Client: What surface of the target does this minibinder cover?

The target is a HEPN domain-containing protein from an unclassified Curtobacterium: MWALGRAEVEQALRNGTLTRVDASRDLAEAMLQQARGAFSAAEMVTDVSVESAFNLLYDAARLALSAVLVNQGLKTRGEGAHAAVVDLVIAQTEPPRQEAFRAVKWMRSVRNDTQYPNPDRPVASRDDFDDAVRHVPTVIERAGMLVQHMPPF

The starting binder has 89 residues: DEVAEEFVELLEEFEERLEEAAEKDGGNEEELRKIFKKVVKEIKRFAEENGEDEDFLKLPFVLAFFDFEDEMEMVKRRRRRRRRRRRRR

Here is the predicted structure of the unmutated complex.
Amino acid sequence: MWALGRAEVEQALRNGTLTRVDASRDLAEAMLQQARGAFSAAEMVTDVSVESAFNLLYDAARLALSAVLVNQGLKTRGEGAHAAVVDLVIAQTEPPRQEAFRAVKWMRSVRNDTQYPNPDRPVASRDDFDDAVRHVPTVIERAGMLVQHMPPF
Amino acid sequence: DEVAEEFVELLEEFEERLEEAAEKDGGNEEELRKIFKKVVKEIKRFAEENGEDEDFLKLPFVLAFFDFEDEMEMVKRRRRRRRRRRRRR
């Protein structure tokens, strides 16, 4: 019995924001490798563009969490599909509170401000990058452990 | 659904026990490991009492391990503490 987040996943399936696909551990592992590549790219471009580096960190984290869903045979769909990924992983993994995954929610918020610039809300700073970079390796590692231990939904 | 609610409450209790151990007197790595081992045993007992199989146990163990890692890192940071800074926000 899947105890955590079942109602949230089932609701997303009913309203079409999630769809069932063939569960694939091989694809999930490939996505984790892509996440590691995106993380490396973020570190390489920090001095050129902190904003671009931050976006790569968020993409790495999101891709790692998407691998968790792919391993379960789930895929987000429609408008906001990328943003919903972290919410669905958190719903299935709390309690206990998942500080690493919640850092991805914070990164999503910072990225949204950057995507729609507002003079009162500055783009991602070097401090934002430094905070995010400490969390993303843990996110990728923990997503990998979830891929190894979570059954298809 | 009653089993699922009881399971959530059990995980919340484990989170509190690990957090308390990590904060008491600056924390103790050996005590955290001891509590984590007790948590693992209690999860197994809960599954047996409710007729759940070994597949039920995989995710709870992983989640408890993530929480244990977080608390252990907090204890280790306190032992290195004087280089600390303020954080984000």

Consultant: It covers a largely nonpolar patch formed by the target's N-terminus, a loop containing P95, P96 and R97, and a helix bearing R142, M145, L146 and H149. The binder's first helix lies against the proline loop, while its third runs along the target helix and reaches target W2. All structures and binding effects here are computed, and none has been checked by experiment.

Client: What comes of changing the binder's L to Y at position 59 and E to D at position 69?

Consultant: Predicted binding is weaker. On the third helix, L59 touches target W2 and M150; tyrosine keeps W2 but meets L146 and H149 in a different pose. The shorter aspartate loses E69's salt bridge to target R142. Either change could be responsible, and neither is kept.

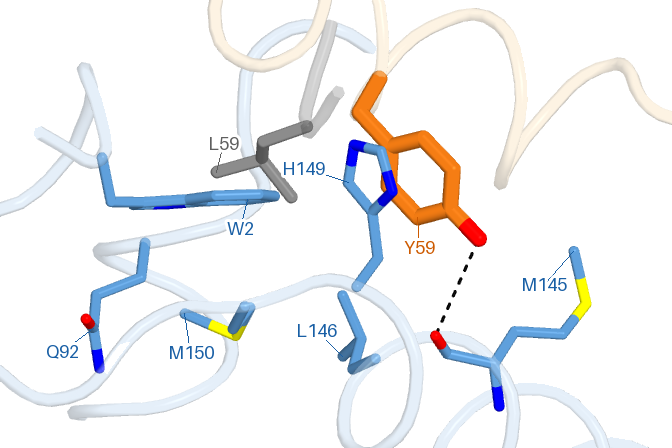
L to Y at position 59 near target W2, L146, H149 and M150, with the old side chain gray, the new one orange and target residues blue. Here and below, any dashes link polar atoms that lie close in one sampled model; a bond that most other predictions lack is treated as absent in the text.

Client: And L to F at position 11, again with E to D at position 69?

Consultant: This mutant is far less likely to bind, by the model. L11, on the first helix, originally rests against target L4 and P95, and E69 pairs with target R142. Now the binder has no reliable placement. Crowding by the ring or a lost charge pair might contribute.

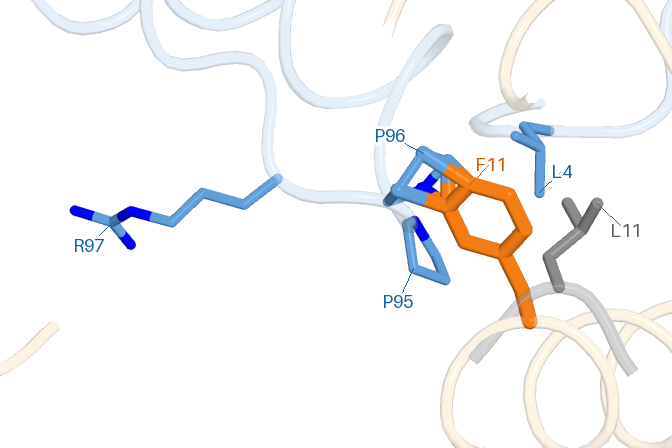
L to F at position 11, with target L4, P95, P96 and R97.

Client: How about F to N at position 66 and R to E at position 88?

Consultant: Predicted binding is much weaker, with no dependable pose. Binder F66 lies against target R142, M145 and L146, and its backbone hydrogen-bonds to R142, whereas binder R88 has no lasting contact. Losing the ring seems the likelier cause, though this mutant cannot separate the changes.

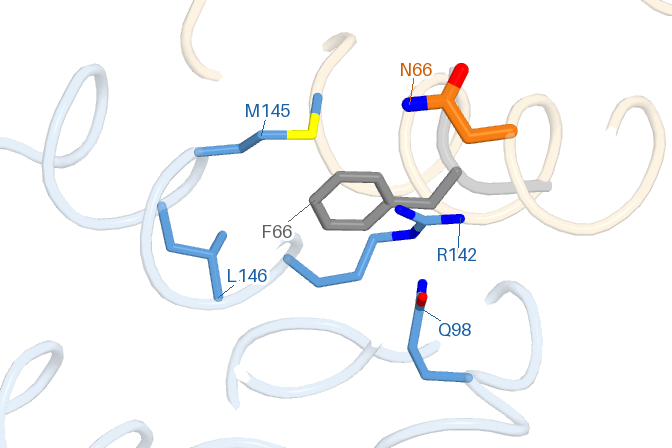
F to N at position 66, with target Q98, R142, M145 and L146.

Client: What about L to M at position 11 with V to F at position 62?

Consultant: The model makes binding less likely. Methionine keeps target P95 but loses L4, and phenylalanine gives up valine's contact with target H149. The binder shifts, bringing its F56 against target M1, W2 and P151, while its F66 loses target L146 and the hydrogen bond to R142. The new contacts apparently do not compensate.

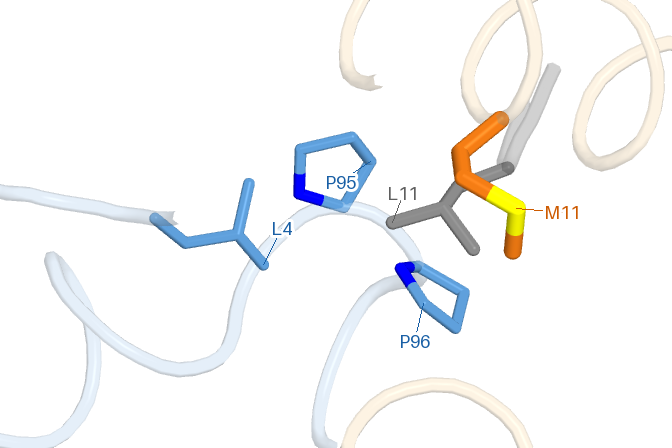
L to M at position 11, with target L4, P95 and P96.

Client: What does E to R at position 12 do?

Consultant: It leaves predicted binding far weaker. Binder E12 sits against target P95, and with arginine no convincing complex emerges. That contact alone does not explain the loss; reversing the charge may disturb local electrostatics.

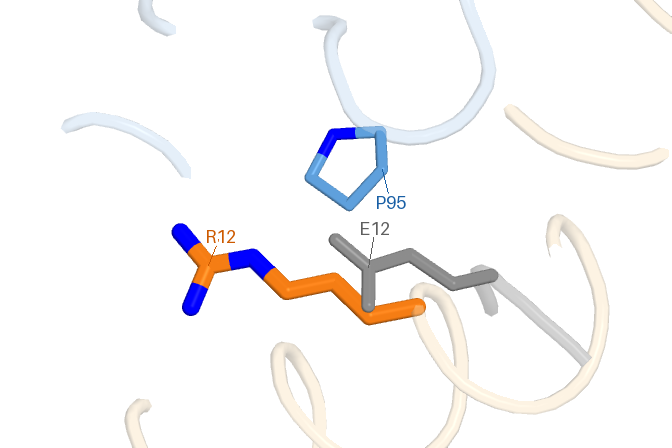
E to R at position 12, beside target P95.

Client: And A to L at position 4 with E to Y at position 15?

Consultant: Binding is predicted to be weaker. In an altered pose, the new leucine reaches target A3 and tyrosine lies against target P96 and R97. However, E15's hydrogen bond to the target R97 backbone disappears, which may matter more than the added packing.

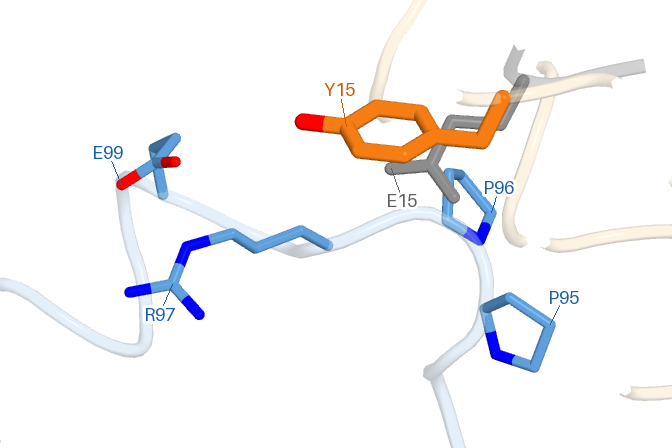
E to Y at position 15, with target P95, P96, R97 and E99.

Client: How does F to E at position 66 fare?

Consultant: By the model, it is much less likely to bind. The ring's fit against target R142, M145 and L146 gives way to an uncertain pose. Glutamate could in principle pair with arginine, but like asparagine it is a poor cover for methionine and leucine. This site appears to need a hydrophobic side chain.

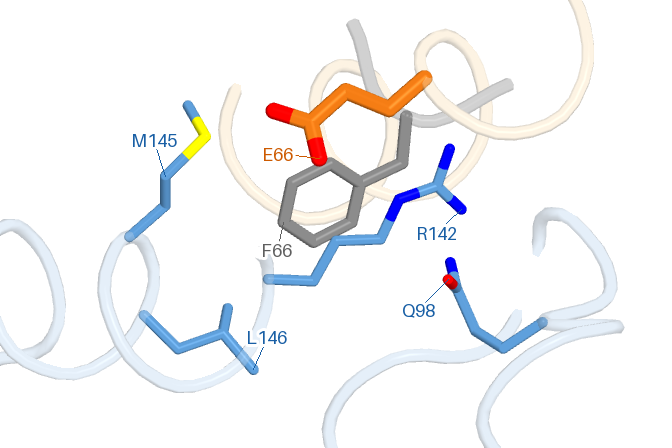
F to E at position 66, laid onto the earlier design's pose, with target Q98, R142, M145 and L146.

Client: What about D to H at position 67?

Consultant: Predicted binding is much stronger, making this the best design so far. Like aspartate, histidine touches target P96 from the third helix, but it also hydrogen-bonds to the target R97 backbone. Binder L11 and F14 gain contact with P96, and binder A4 with target A3. A ring capable of hydrogen bonding plausibly suits this proline loop better than a carboxylate.

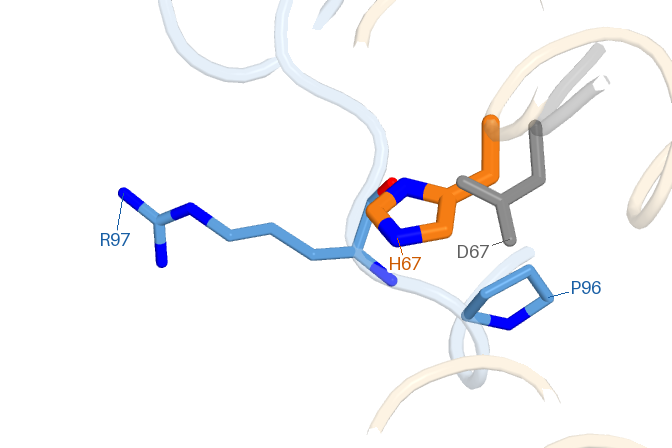
D to H at position 67, with target P96 and R97.

Client: With H67 carried forward, what follows from E to Q at position 15 and P to Y at position 60?

Consultant: The mutant is more likely to bind, by the model, and both changes join the best design so far. Glutamine preserves the contact with target P96 and the backbone hydrogen bond to R97, and adds packing against R97. Tyrosine touches target W2, as proline does, and may suit the third helix better. Binder L59 gains target H149 as binder V62 loses it, and binder A4 leaves target A3. Neither change can take sole credit.

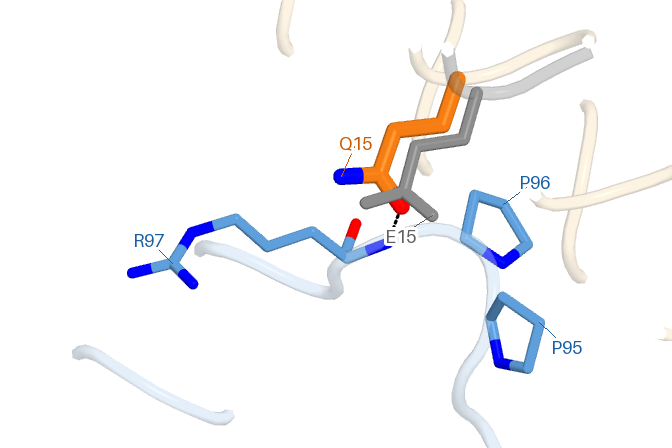
E to Q at position 15, with target P95, P96 and R97.

Client: On that design, what does R to D at position 89 do?

Consultant: Predicted binding is about the same. Neither side chain holds a contact with the target from the binder's tail end, which probably explains the tolerance. R89 stays.

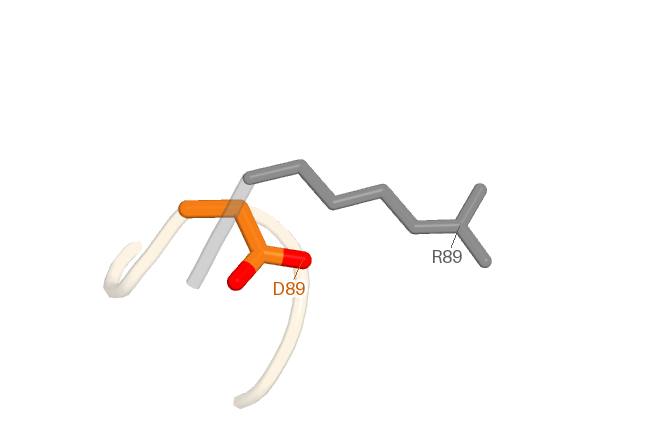
R to D at position 89, with no target residue close enough to draw.

Client: And V to I at position 62?

Consultant: The model finds binding about as likely as before. Valine touches target M145, and the slightly larger isoleucine also reaches H149. The added contact brings no clear benefit, so V62 remains.

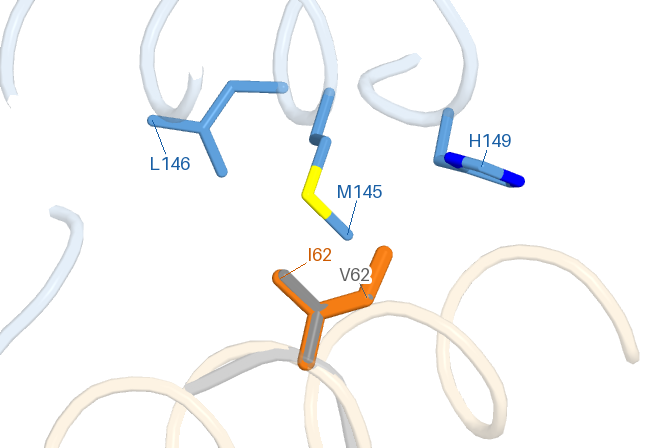
V to I at position 62, with target M145, L146 and H149.

Client: How about R to L at position 88?

Consultant: Predicted binding is essentially unchanged, and R88 is retained. Neither residue engages the target steadily from this end of the third helix. That tolerance fits the suspicion that losing F66 drives the earlier result involving position 88.

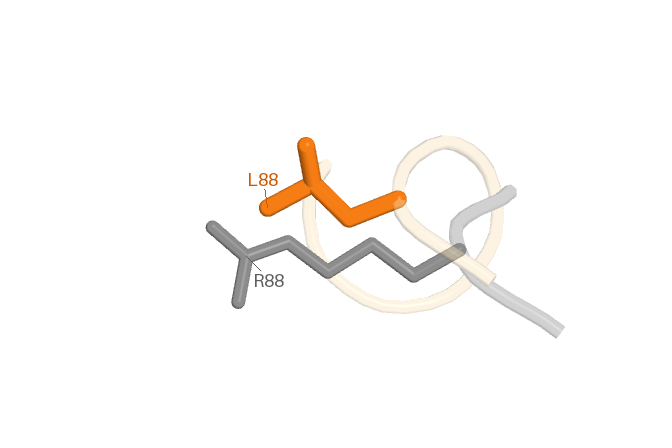
R to L at position 88, with no target residue near enough to show.

Client: What about L to F at position 63 with R to W at position 77?

Consultant: Binding is predicted to be far weaker, so both are dropped. Binder L63 touches target W2 and T93, and its backbone hydrogen-bonds to target Q98. Phenylalanine adds target L4 and L146 but loses that bond, and binder Y60 comes away from W2. Tryptophan removes a positive charge near target R134, seemingly a relief, yet forms no stable contact. Which change does the harm is unresolved.

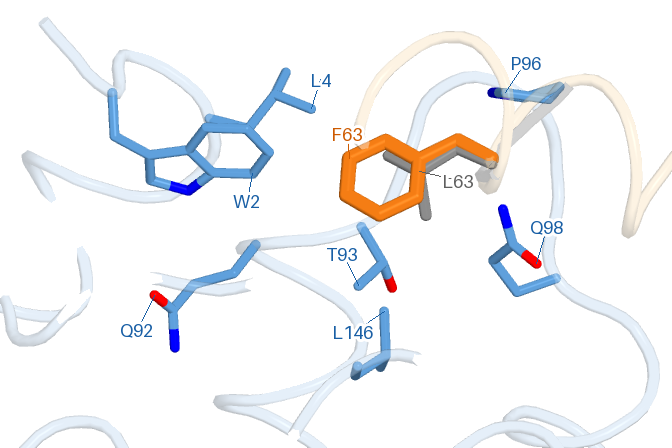
L to F at position 63, with target W2, L4, T93, Q98 and L146.

Client: And L to Y at position 63 alone?

Consultant: Modelled binding stays roughly level, and L63 is kept. Tyrosine trades target W2 for L4, L146 and M150, retains T93 and the Q98 bond, and hydrogen-bonds to the target Q92 backbone. Binder Y60 again loses W2. A ring can evidently fit, so the previous loss may reflect the missing hydrogen bonds or binder W77.

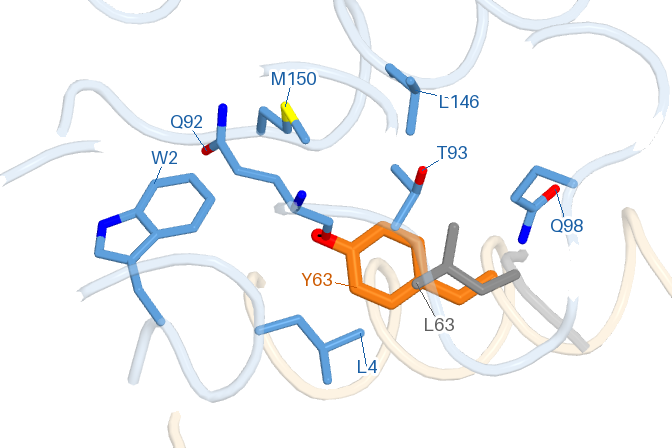
L to Y at position 63, with target L4, Q92, T93, Q98, L146 and M150.

Client: What comes of E to A at position 20 and R to Q at position 45?

Consultant: The mutant is about equally likely to bind, by the model. These positions, on the first and second helices, have no persistent target contact before or after. Neither change is adopted.

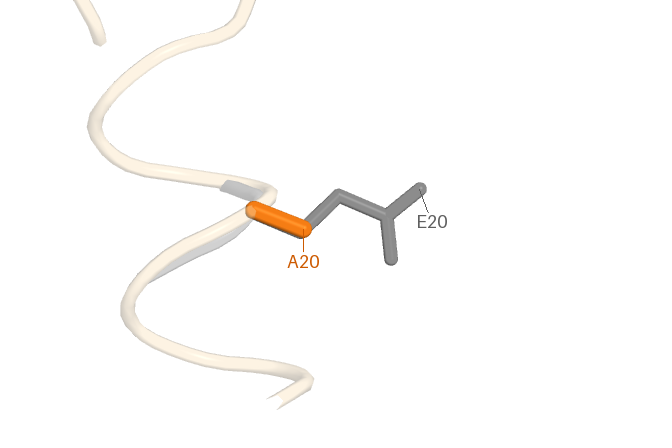
E to A at position 20, with no target residue within drawing range.

Client: How does K to L at position 58 fare?

Consultant: Predicted binding becomes much weaker. Lysine, on the third helix, lies against target H149, and leucine loses that contact. Binder Y60 gains target L4, but binder V8 and L11 part from target P95, and L11 from P96 too. Lysine's reach or charge may help seat the whole binder, although the contacts do not show how.

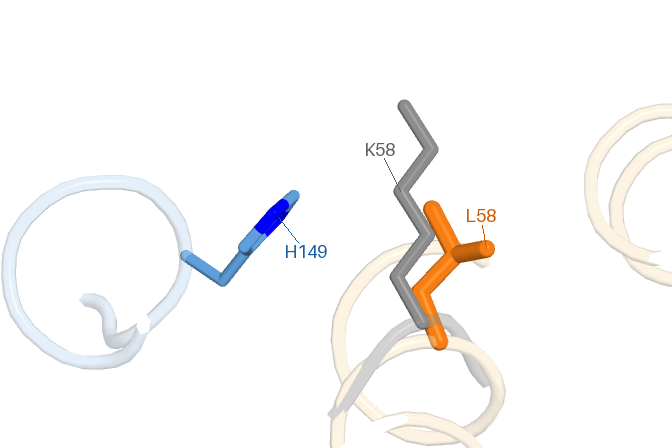
K to L at position 58, beside target H149.

Client: Which design is best overall?

Consultant: The one combining D to H at position 67, E to Q at position 15 and P to Y at position 60. Its predicted binding is far stronger than the starting binder's, and its interface is modelled with confidence.

Its sequence is: DEVAEEFVELLEEFQERLEEAAEKDGGNEEELRKIFKKVVKEIKRFAEENGEDEDFLKLYFVLAFFHFEDEMEMVKRRRRRRRRRRRRR

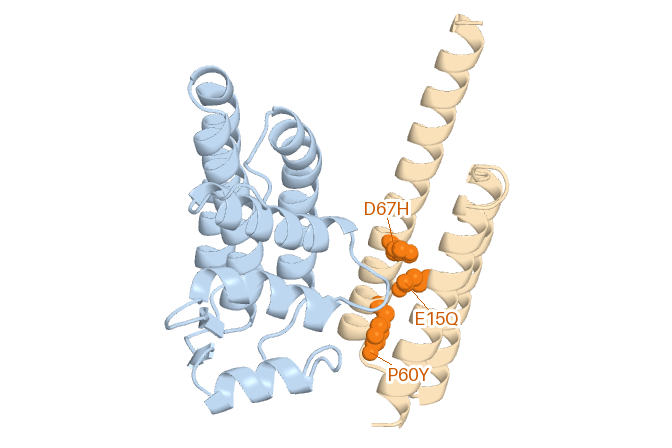
The whole final complex, with the target pale blue, the binder pale orange and side chains that differ from the start as orange spheres.

Client: So what does this target want from a binder?

Consultant: The predictions favor covering target P95 and P96 with nonpolar side chains, here binder V8, L11 and F14, while binder H67 and Q15 hydrogen-bond to the target R97 backbone. H67 is the only gain traced to a single change. Along the target helix, they favor a large hydrophobic residue like binder F66 against M145 and L146, with the acidic binder E69 and D70 beside target R142. Binder F56, L59, Y60 and L63 supply aromatic and aliphatic packing around target W2.

Binder position 62 tolerates isoleucine and 63 tolerates tyrosine, but extra contacts alone promise nothing, and changes confined to positions off the interface make little difference. The predictions favor keeping binder E12 and K58, and avoiding arginine at 12, leucine at 58 and polar replacements for F66.